# Designing a minibinder against a Rhodococcus dimethyladenosine transferase

Target, dimethyladenosine transferase from an unclassified Rhodococcus: MNTSITVVDAGGTAVSRQATIAAPAHQIFDLVADPHRRPELDGSGTVRDTPVSGPHRLSTDAVFRVGMRKYRNNYTSTLTVTEFETNQTIEWQHSLGQRWRWEFEPVTPTITRVTETWDYGDAKLPLMLKLFRWPTLNAAAIENTLRELEARFAPGPK

Starting binder: MNKLEKKRTKEAFKYLKEYYKETGPSDKKIDFYARALVKLAKKEGVLDNKKKFFNFLGQFFGP

The predicted pose of the binder on its target:
């Protein structure tokens, strides 16, 4: 029951969740900024031991590709970084237009409020994404990712 | 709608039916969505190649 995950109102075409993570912002940011580490954070279950190509640290306009598998269909998604502010913000856009955004807000030097947002307002066929329940699926995926972060940095009983 | 577009529409329809199985939208809605996906795939230049078309379908319904 110890979860800090809360819902953030991000508008009618977005789903957003926020958690308090027991780590400095730079540690969490560096993890997200390396696309080769995305399988460690994939809350959707579609990015596992699949190929990742691209730089080991993102920057504005960087392009990376992630292999995916779902329902016996192997495919590749292409993602382009649209905003990169060190220790503060990373945003990338899928080739079909939806955006993934990460925001890192220090609460203390060792505790960070992390927000992940999926926005389909600029996506191709946004009504279809809504009708196929992608906002619900991606909200769950975001929550799973934030739970992985909470667990990864949790002060354990020792 | 040409022969290729009709074929791709049937393939997309079948893909969507299998994806949602018994809990998905009605056949009429799925047919409408399959036609919309084919129009988009044509604009994206992936209609002619079946492997590229199915990669497009996966991208659309994946994260």
């Amino acid at each position: 029951m110890n979860t800090s995950i809360t819902v953030v109102d991000a508008g009618g075409t977005a789903v957003s969740r926020q958690a308090t993570i027991a780590a400095p912002a730079h540690q969490i940011f560096d993890l997200v900024a390396d696309p080769h580490r995305r399988p460690e954070l994939d809350g959707s279950g579609t990015v596992r031991d699949t190929p990742v190509s691209g730089p080991h640290r993102l920057s504005t306009d960087a392009v990376f590709r992630v292999g995916m598998r779902k329902y016996r269909n192997n495919y590749t998604s292409t993602l382009t970084v649209t905003e990169f502010e060190t220790n503060q913000t990373i945003e990338w856009q899928h080739s079909l237009g939806q955006r993934w955004r990460w925001e890192f807000e220090p609460v203390t030097p060792t505790i960070t409020r992390v927000t992940e947002t999926w926005d389909y307002g600029d996506a191709k066929l946004p009504l279809m994404l809504k009708l196929f329940r992608w906002p619900t699926l991606n909200a769950a995926a975001i929550e799973n990712t934030l739970r992985e972060l909470e667990a990864r940095f949790a002060p354990g009983p020792k | 709608m040409n022969k290729l577009e009709k074929k791709r529409t049937k393939e997309a329809f079948k893909y969507l039916k299998e994806y949602y199985k018994e809990t998905g939208p009605s056949d009429k809605k799925i047919d409408f969505y399959a036609r919309a996906l084919v129009k988009l795939a044509k604009k994206e230049g992936v209609l002619d190649n079946k492997k590229k078309f199915f990669n497009f379908l996966g991208q659309f319904f994946g994260p």

All structures and changes in binding described here were predicted by computer, not measured in the lab.

## A to P at position 36, L to M at 40, P to V at 63

The first mutant combined two changes in the binder's second helix with one at its C-terminus. The starting design had no reliable pose, so the old residues had no assignable contacts.

Affinity was expected to stay about the same, and the parent sequence was kept. The mutant had no reliable pose either, so this said little about whether a real interface would tolerate a mid-helix proline.

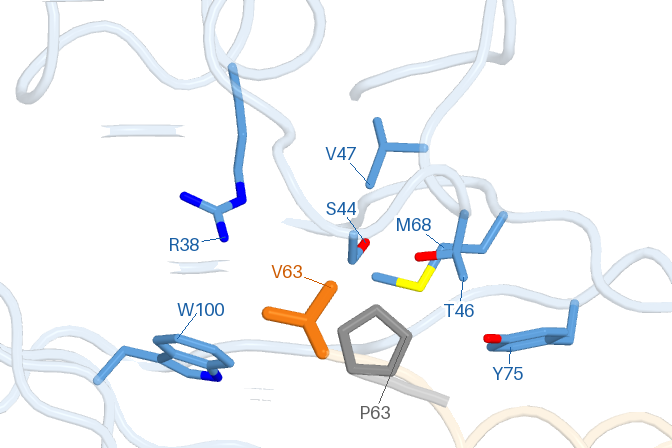
P to V at binder position 63 near target R38, S44 and M68, with the old side chain gray, the new one orange and target residues blue. The close-ups each come from a single predicted structure, whose polar contacts are dashed; the description keeps to bonds found in a majority of the models.

## F to M at position 56

This change replaced an aromatic ring in helix 3, with no known target partner, by a flexible hydrophobic chain.

No real shift in affinity was predicted, and F56 stayed. The placement remained too uncertain to compare the two side chains.

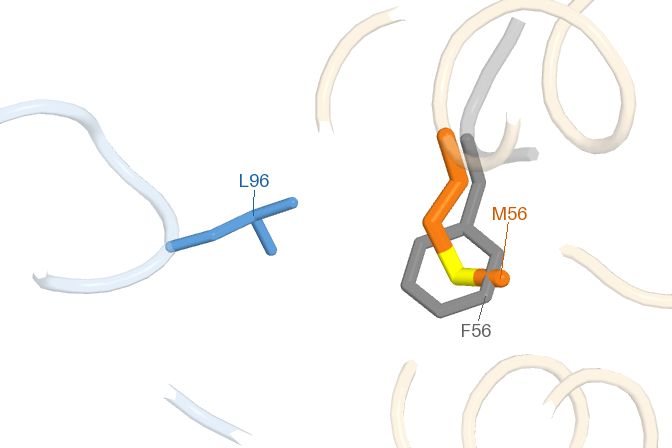
F to M at binder position 56, with target L96.

## E to Y at position 44, F to L at 54

Helix 2 traded an acid for an aromatic residue, while helix 3 traded a ring for a branched chain. Neither old residue had established contacts.

The pair was expected to reduce affinity and was dropped. With no trustworthy pose, the cause stayed open.

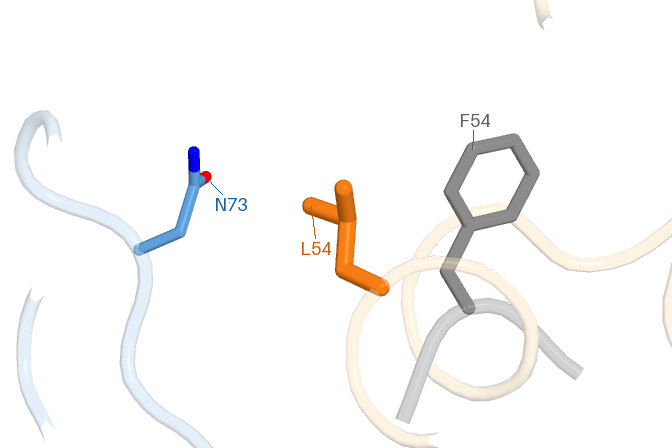
F to L at binder position 54, with target N73.

## Y to D at position 33

Y33 in helix 2, whose partners were likewise unknown, became a short, charged residue.

Predicted affinity fell, so the tyrosine stayed. No dependable contacts emerged, but aspartate offers little hydrophobic surface and favors helices poorly, and either could have mattered.

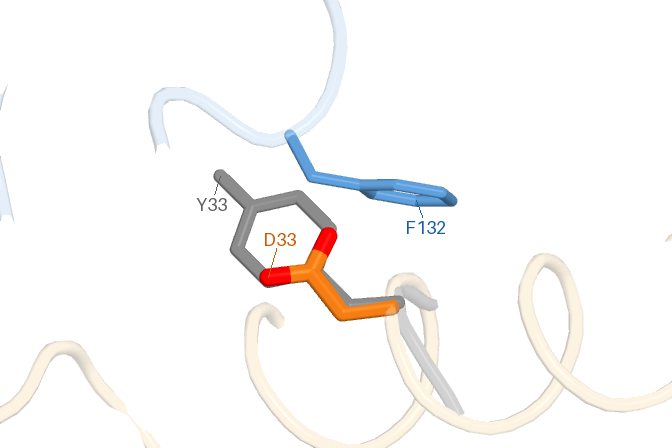
Y to D at binder position 33 with target F132, the old binder laid onto the new pose.

## N to L at position 55, Q to F at 59

Two polar residues a turn apart on helix 3, neither with defined contacts, became hydrophobic.

These changes were expected to reduce affinity and were discarded. The pose stayed unresolved; losing hydrogen-bonding groups was one possible explanation.

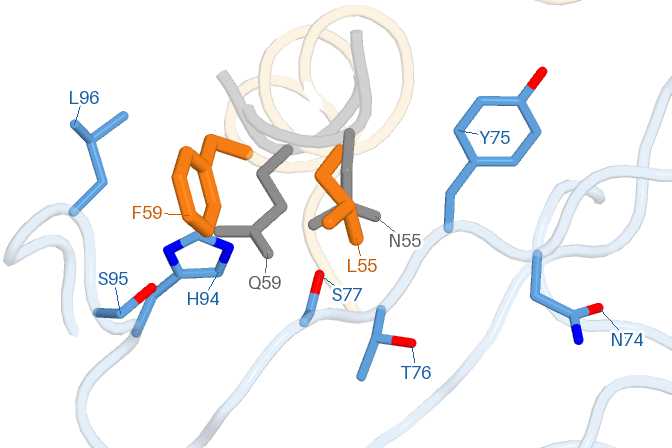
N to L at binder position 55 and Q to F at 59, with target Y75, T76, S77 and L96.

## L to V at position 16, F to R at 54, G to N at 58

This mutant shortened a side chain in helix 1 and added a charge and an amide to helix 3. The old residues still could not be placed against the target.

Lower affinity was expected, and the parent sequence stood. Without a credible complex, no single change could be blamed.

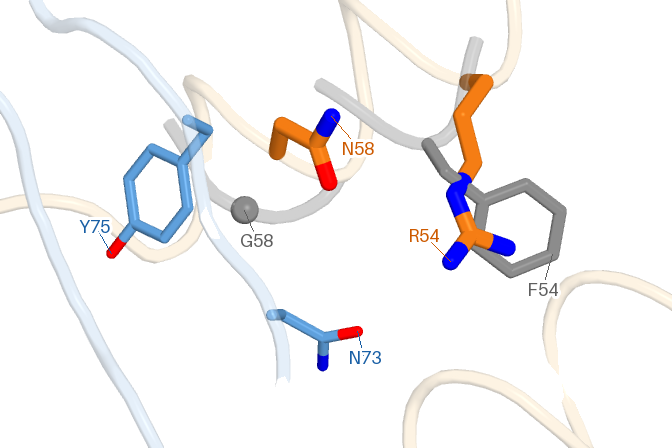
F to R at binder position 54 and G to N at 58, with target N73 and Y75.

## Y to V at position 19

A bulky tyrosine in helix 1, with no assigned partner, became a compact valine.

The change was expected to enhance affinity, and the mutant became the parent sequence. The binder now adopted a credible pose, with V19 against target Y71. The smaller side chain may have let helix 1 settle where the ring had not fitted.

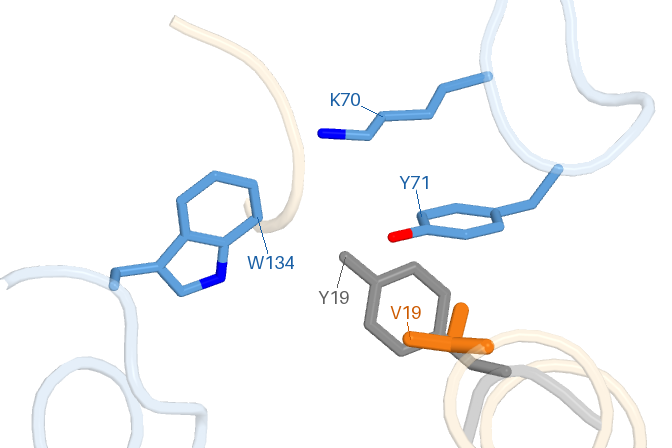
Y to V at binder position 19, with target K70, Y71 and W134.

## Y to V at position 15, Y to W at 20

Both positions lay in helix 1. Binder Y15 touched and hydrogen-bonded to target N73, while binder Y20 rested on target F132 and hydrogen-bonded to its backbone.

Together the changes were expected to reduce affinity, and neither was kept. The pose became uncertain again. Valine could not supply Y15's hydrogen bond, and tryptophan may have crowded target F132, but these effects were not separated.

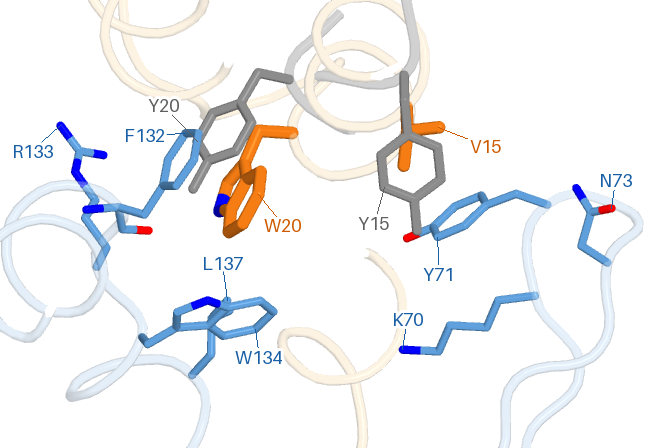
Y to V at binder position 15 and Y to W at 20, with target Y71, N73, F132 and W134.

## Y to S at position 20, E to P at 22, G to D at 62

In helix 1, Y20 contacted target F132 and E22 had no consistent partner. G62, in the binder's tail, only grazed target Y75 and W134.

This mutant was expected to enhance affinity greatly, and all three changes were carried forward. D62 hydrogen-bonded to target Y75, S77 and H94 and lay against M68. S20 still touched target F132, while P22 made no lasting contact. Binder V19 also reached target W134, although a salt bridge between binder E44 and target K124 disappeared.

The carboxylate's fit among two hydroxyls and a histidine was a plausible source of the gain, but it was never tested alone.

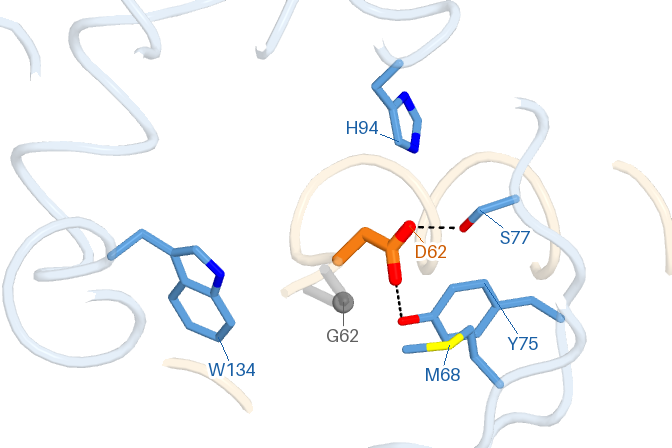
G to D at binder position 62, with target M68, Y75, S77 and H94.

## L to I at position 16

Binder L16, which leaned on target F132 from helix 1, was replaced by its isomer.

A large reduction in affinity was expected, so leucine stayed. I16 still touched target F132, but binder V19 lost target W134 and gained K70, and binder P25 and K29 lost target L131. A few other contacts returned, including the salt bridge. Branching next to the backbone may have shifted the helix, which would also fit the earlier result with valine here.

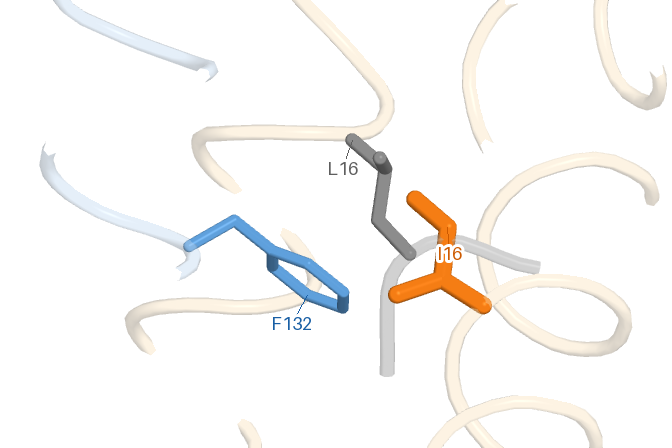
L to I at binder position 16, with target F132.

## F to V at position 61

F61, at the end of helix 3, sat among target M128, L129, F132 and W134.

Valine was expected to reduce affinity and was not adopted. Of those target partners it retained only W134, and binder V19, P25 and K29 lost contacts too. It was probably too short to fill this hydrophobic patch.

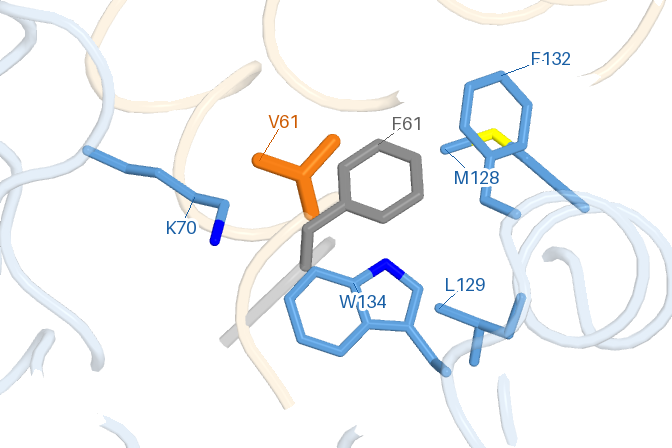
F to V at binder position 61, with target M128, L129, F132 and W134.

## A to V at position 36, Q to F at 59

A36 in helix 2 just brushed target L125. Q59 in helix 3 lay against target H94 and L96, hydrogen-bonding to S95 and, through its own backbone, to H94.

Expected affinity dropped sharply, and the parent sequence was retained. The mutant had no dependable pose. Phenylalanine at 59 had now appeared in two unfavorable pairs, suggesting a poor fit, though valine could also have crowded helix 2.

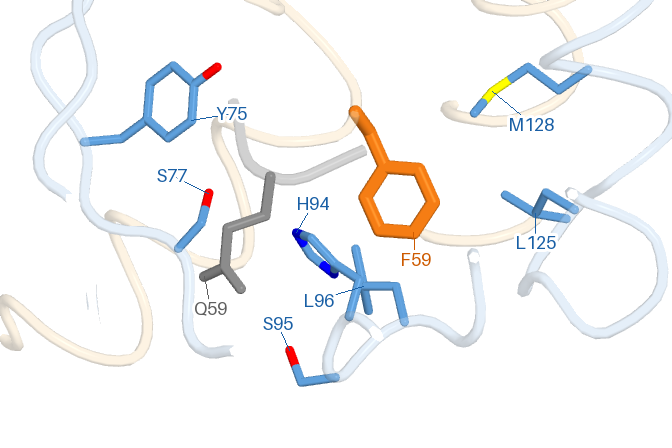
Q to F at binder position 59 with target H94, S95 and L96, the mutant laid onto the earlier design's pose.

## P to L at position 25, F to M at 60

P25, in the loop after helix 1, touched target L131 and F132. F60 in helix 3 contacted target L96, K124, L125 and M128, with a backbone hydrogen bond to Q98.

The pair was expected to enhance affinity and was carried forward. L25 kept target F132, and M60 kept target L96, L125 and M128. Binder V19 and T23 gained target F132, with T23 also reaching R133, while binder K29 and I30 lost their contacts. The more flexible replacements may have let helix 1 sit closer.

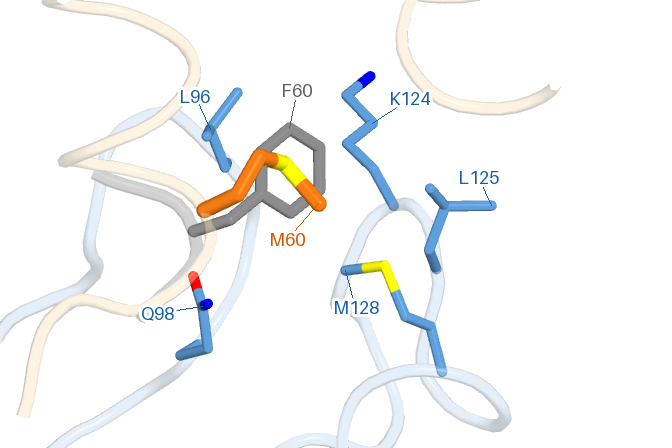
F to M at binder position 60, with target L96, Q98, L125 and M128.

## T to V at position 23, Q to E at 59

T23 at the end of helix 1 touched target F132 and R133. Binder Q59 contacted target S77, H94 and L96 and formed hydrogen bonds with H94 and S95.

Enhanced affinity was expected, making this the new parent sequence. V23 kept the same partners with a more hydrophobic surface. E59 lost target H94 but kept the S95 bond, touched Y75 and hydrogen-bonded to the T78 backbone. Binder G58 added a backbone bond to target Y75. Either the extra nonpolar surface or the new bonds could have contributed.

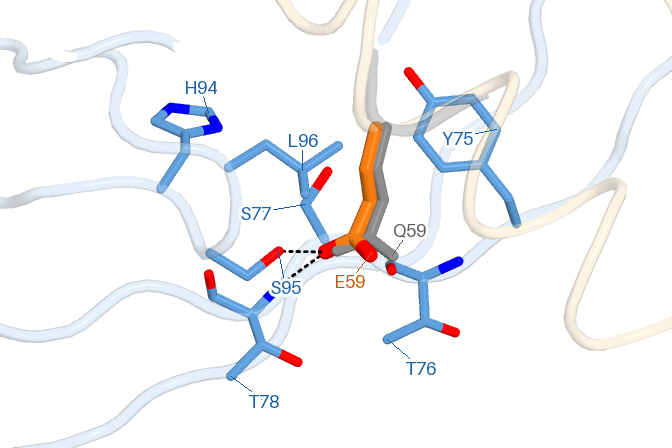
Q to E at binder position 59, with target Y75, S77, T78 and S95.

## L to R at position 37, E to Y at 59

L37 in helix 2 rested on target L125 and M128. Binder E59 bridged target T78 and S95 while touching Y75, S77 and L96.

These changes were expected to reduce affinity severely and were rejected. R37 had no stable partner, Y59 retained only the bond to target S95, and helix 1's contacts rearranged. A charge facing hydrophobic residues and a bulky ring at 59 were both plausible causes.

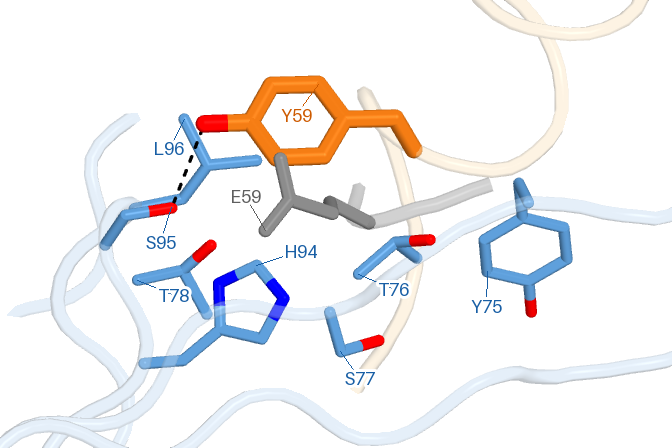
E to Y at binder position 59, with target Y75, S77, T78, S95 and L96.

## F to Y at position 54, P to N at 63

F54 in helix 3 touched target N73 and bonded to it through its own backbone. The binder's terminal P63 lay against target S44, T46 and M68, with backbone bonds to H94 and W100.

The mutant was expected to enhance affinity and replaced the parent sequence. Y54 made the same contacts as before. N63 hydrogen-bonded to target K70 and N138 and, through its backbone, to R38. The backbones of binder F61 and D62 gained bonds to target K70 and W134, respectively. This pointed to a better-anchored tail, although the two changes were not separated.

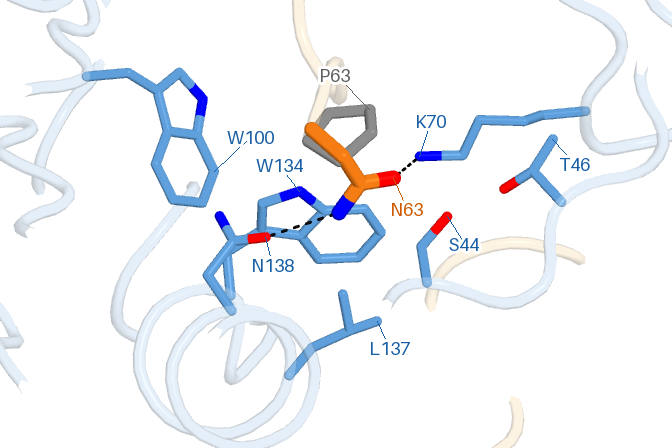
P to N at binder position 63, with target S44, K70, W134 and N138.

## Y to Q at position 54, E to V at 59

On helix 3, Y54 contacted target N73, and E59 held its hydrogen bonds to target T78 and S95.

Affinity was expected to remain essentially unchanged, so the parent sequence was kept. Q54 preserved the backbone bond to target N73. V59 gave up both polar links but touched target Y75, H94 and L96 and made a backbone bond to H94. Binder Y15, G58 and D62 each lost a hydrogen bond. The contacts did not readily explain why these losses cost so little.

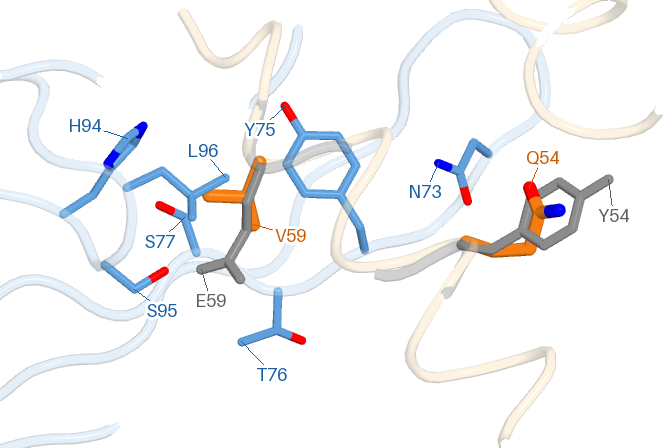
Y to Q at binder position 54 and E to V at 59, with target N73, Y75, H94 and L96.

## The overall best design

The best design carried V19, S20, P22, V23, L25, Y54, E59, M60, D62 and N63. It had a confidently modelled interface and was expected to bind far more tightly than the start.

Final binder: MNKLEKKRTKEAFKYLKEVSKPVGLSDKKIDFYARALVKLAKKEGVLDNKKKFYNFLGEMFDN

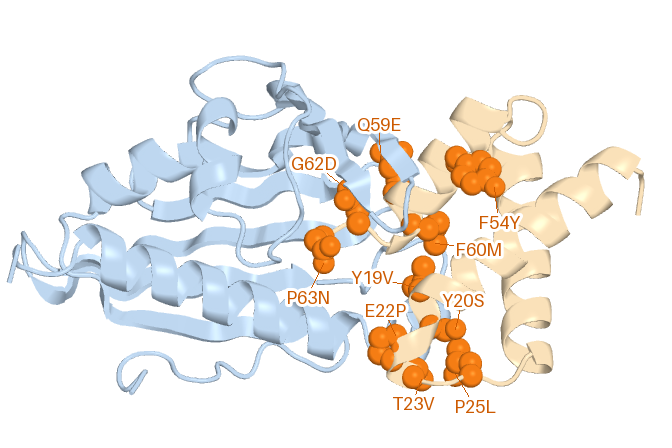
The final complex, with the target pale blue, the binder pale orange and side chains that differ from the start as orange spheres.

## What the predictions favored

The predictions favored hydrophobic coverage of the target's stretch from L125 to W134. Binder L16, V19, S20, V23 and L25 gathered around target F132, while binder Y33, L37, M60 and F61 covered target M128 and its neighbors. Single changes supported leucine over isoleucine at 16, compact valine over tyrosine at 19, tyrosine over aspartate at 33 and a full aromatic ring at 61.

Polar groups were favored at the binder's tail and along the target's strands, though that evidence came from combined changes. Binder D62 linked target Y75, S77 and H94, binder N63 reached target K70 and N138, and binder Y15 and N55 bonded to target N73 and T76, respectively. Position 59 accommodated glutamine, glutamate or valine, so size seemed more important there than charge.

The clearest things to avoid were branching next to the backbone at 16, an acid at 33 and a small side chain at 61. Aromatic rings at 59, tryptophan at 20 and arginine at 37 also appeared only in mutants with lower predicted affinity, but always alongside another change.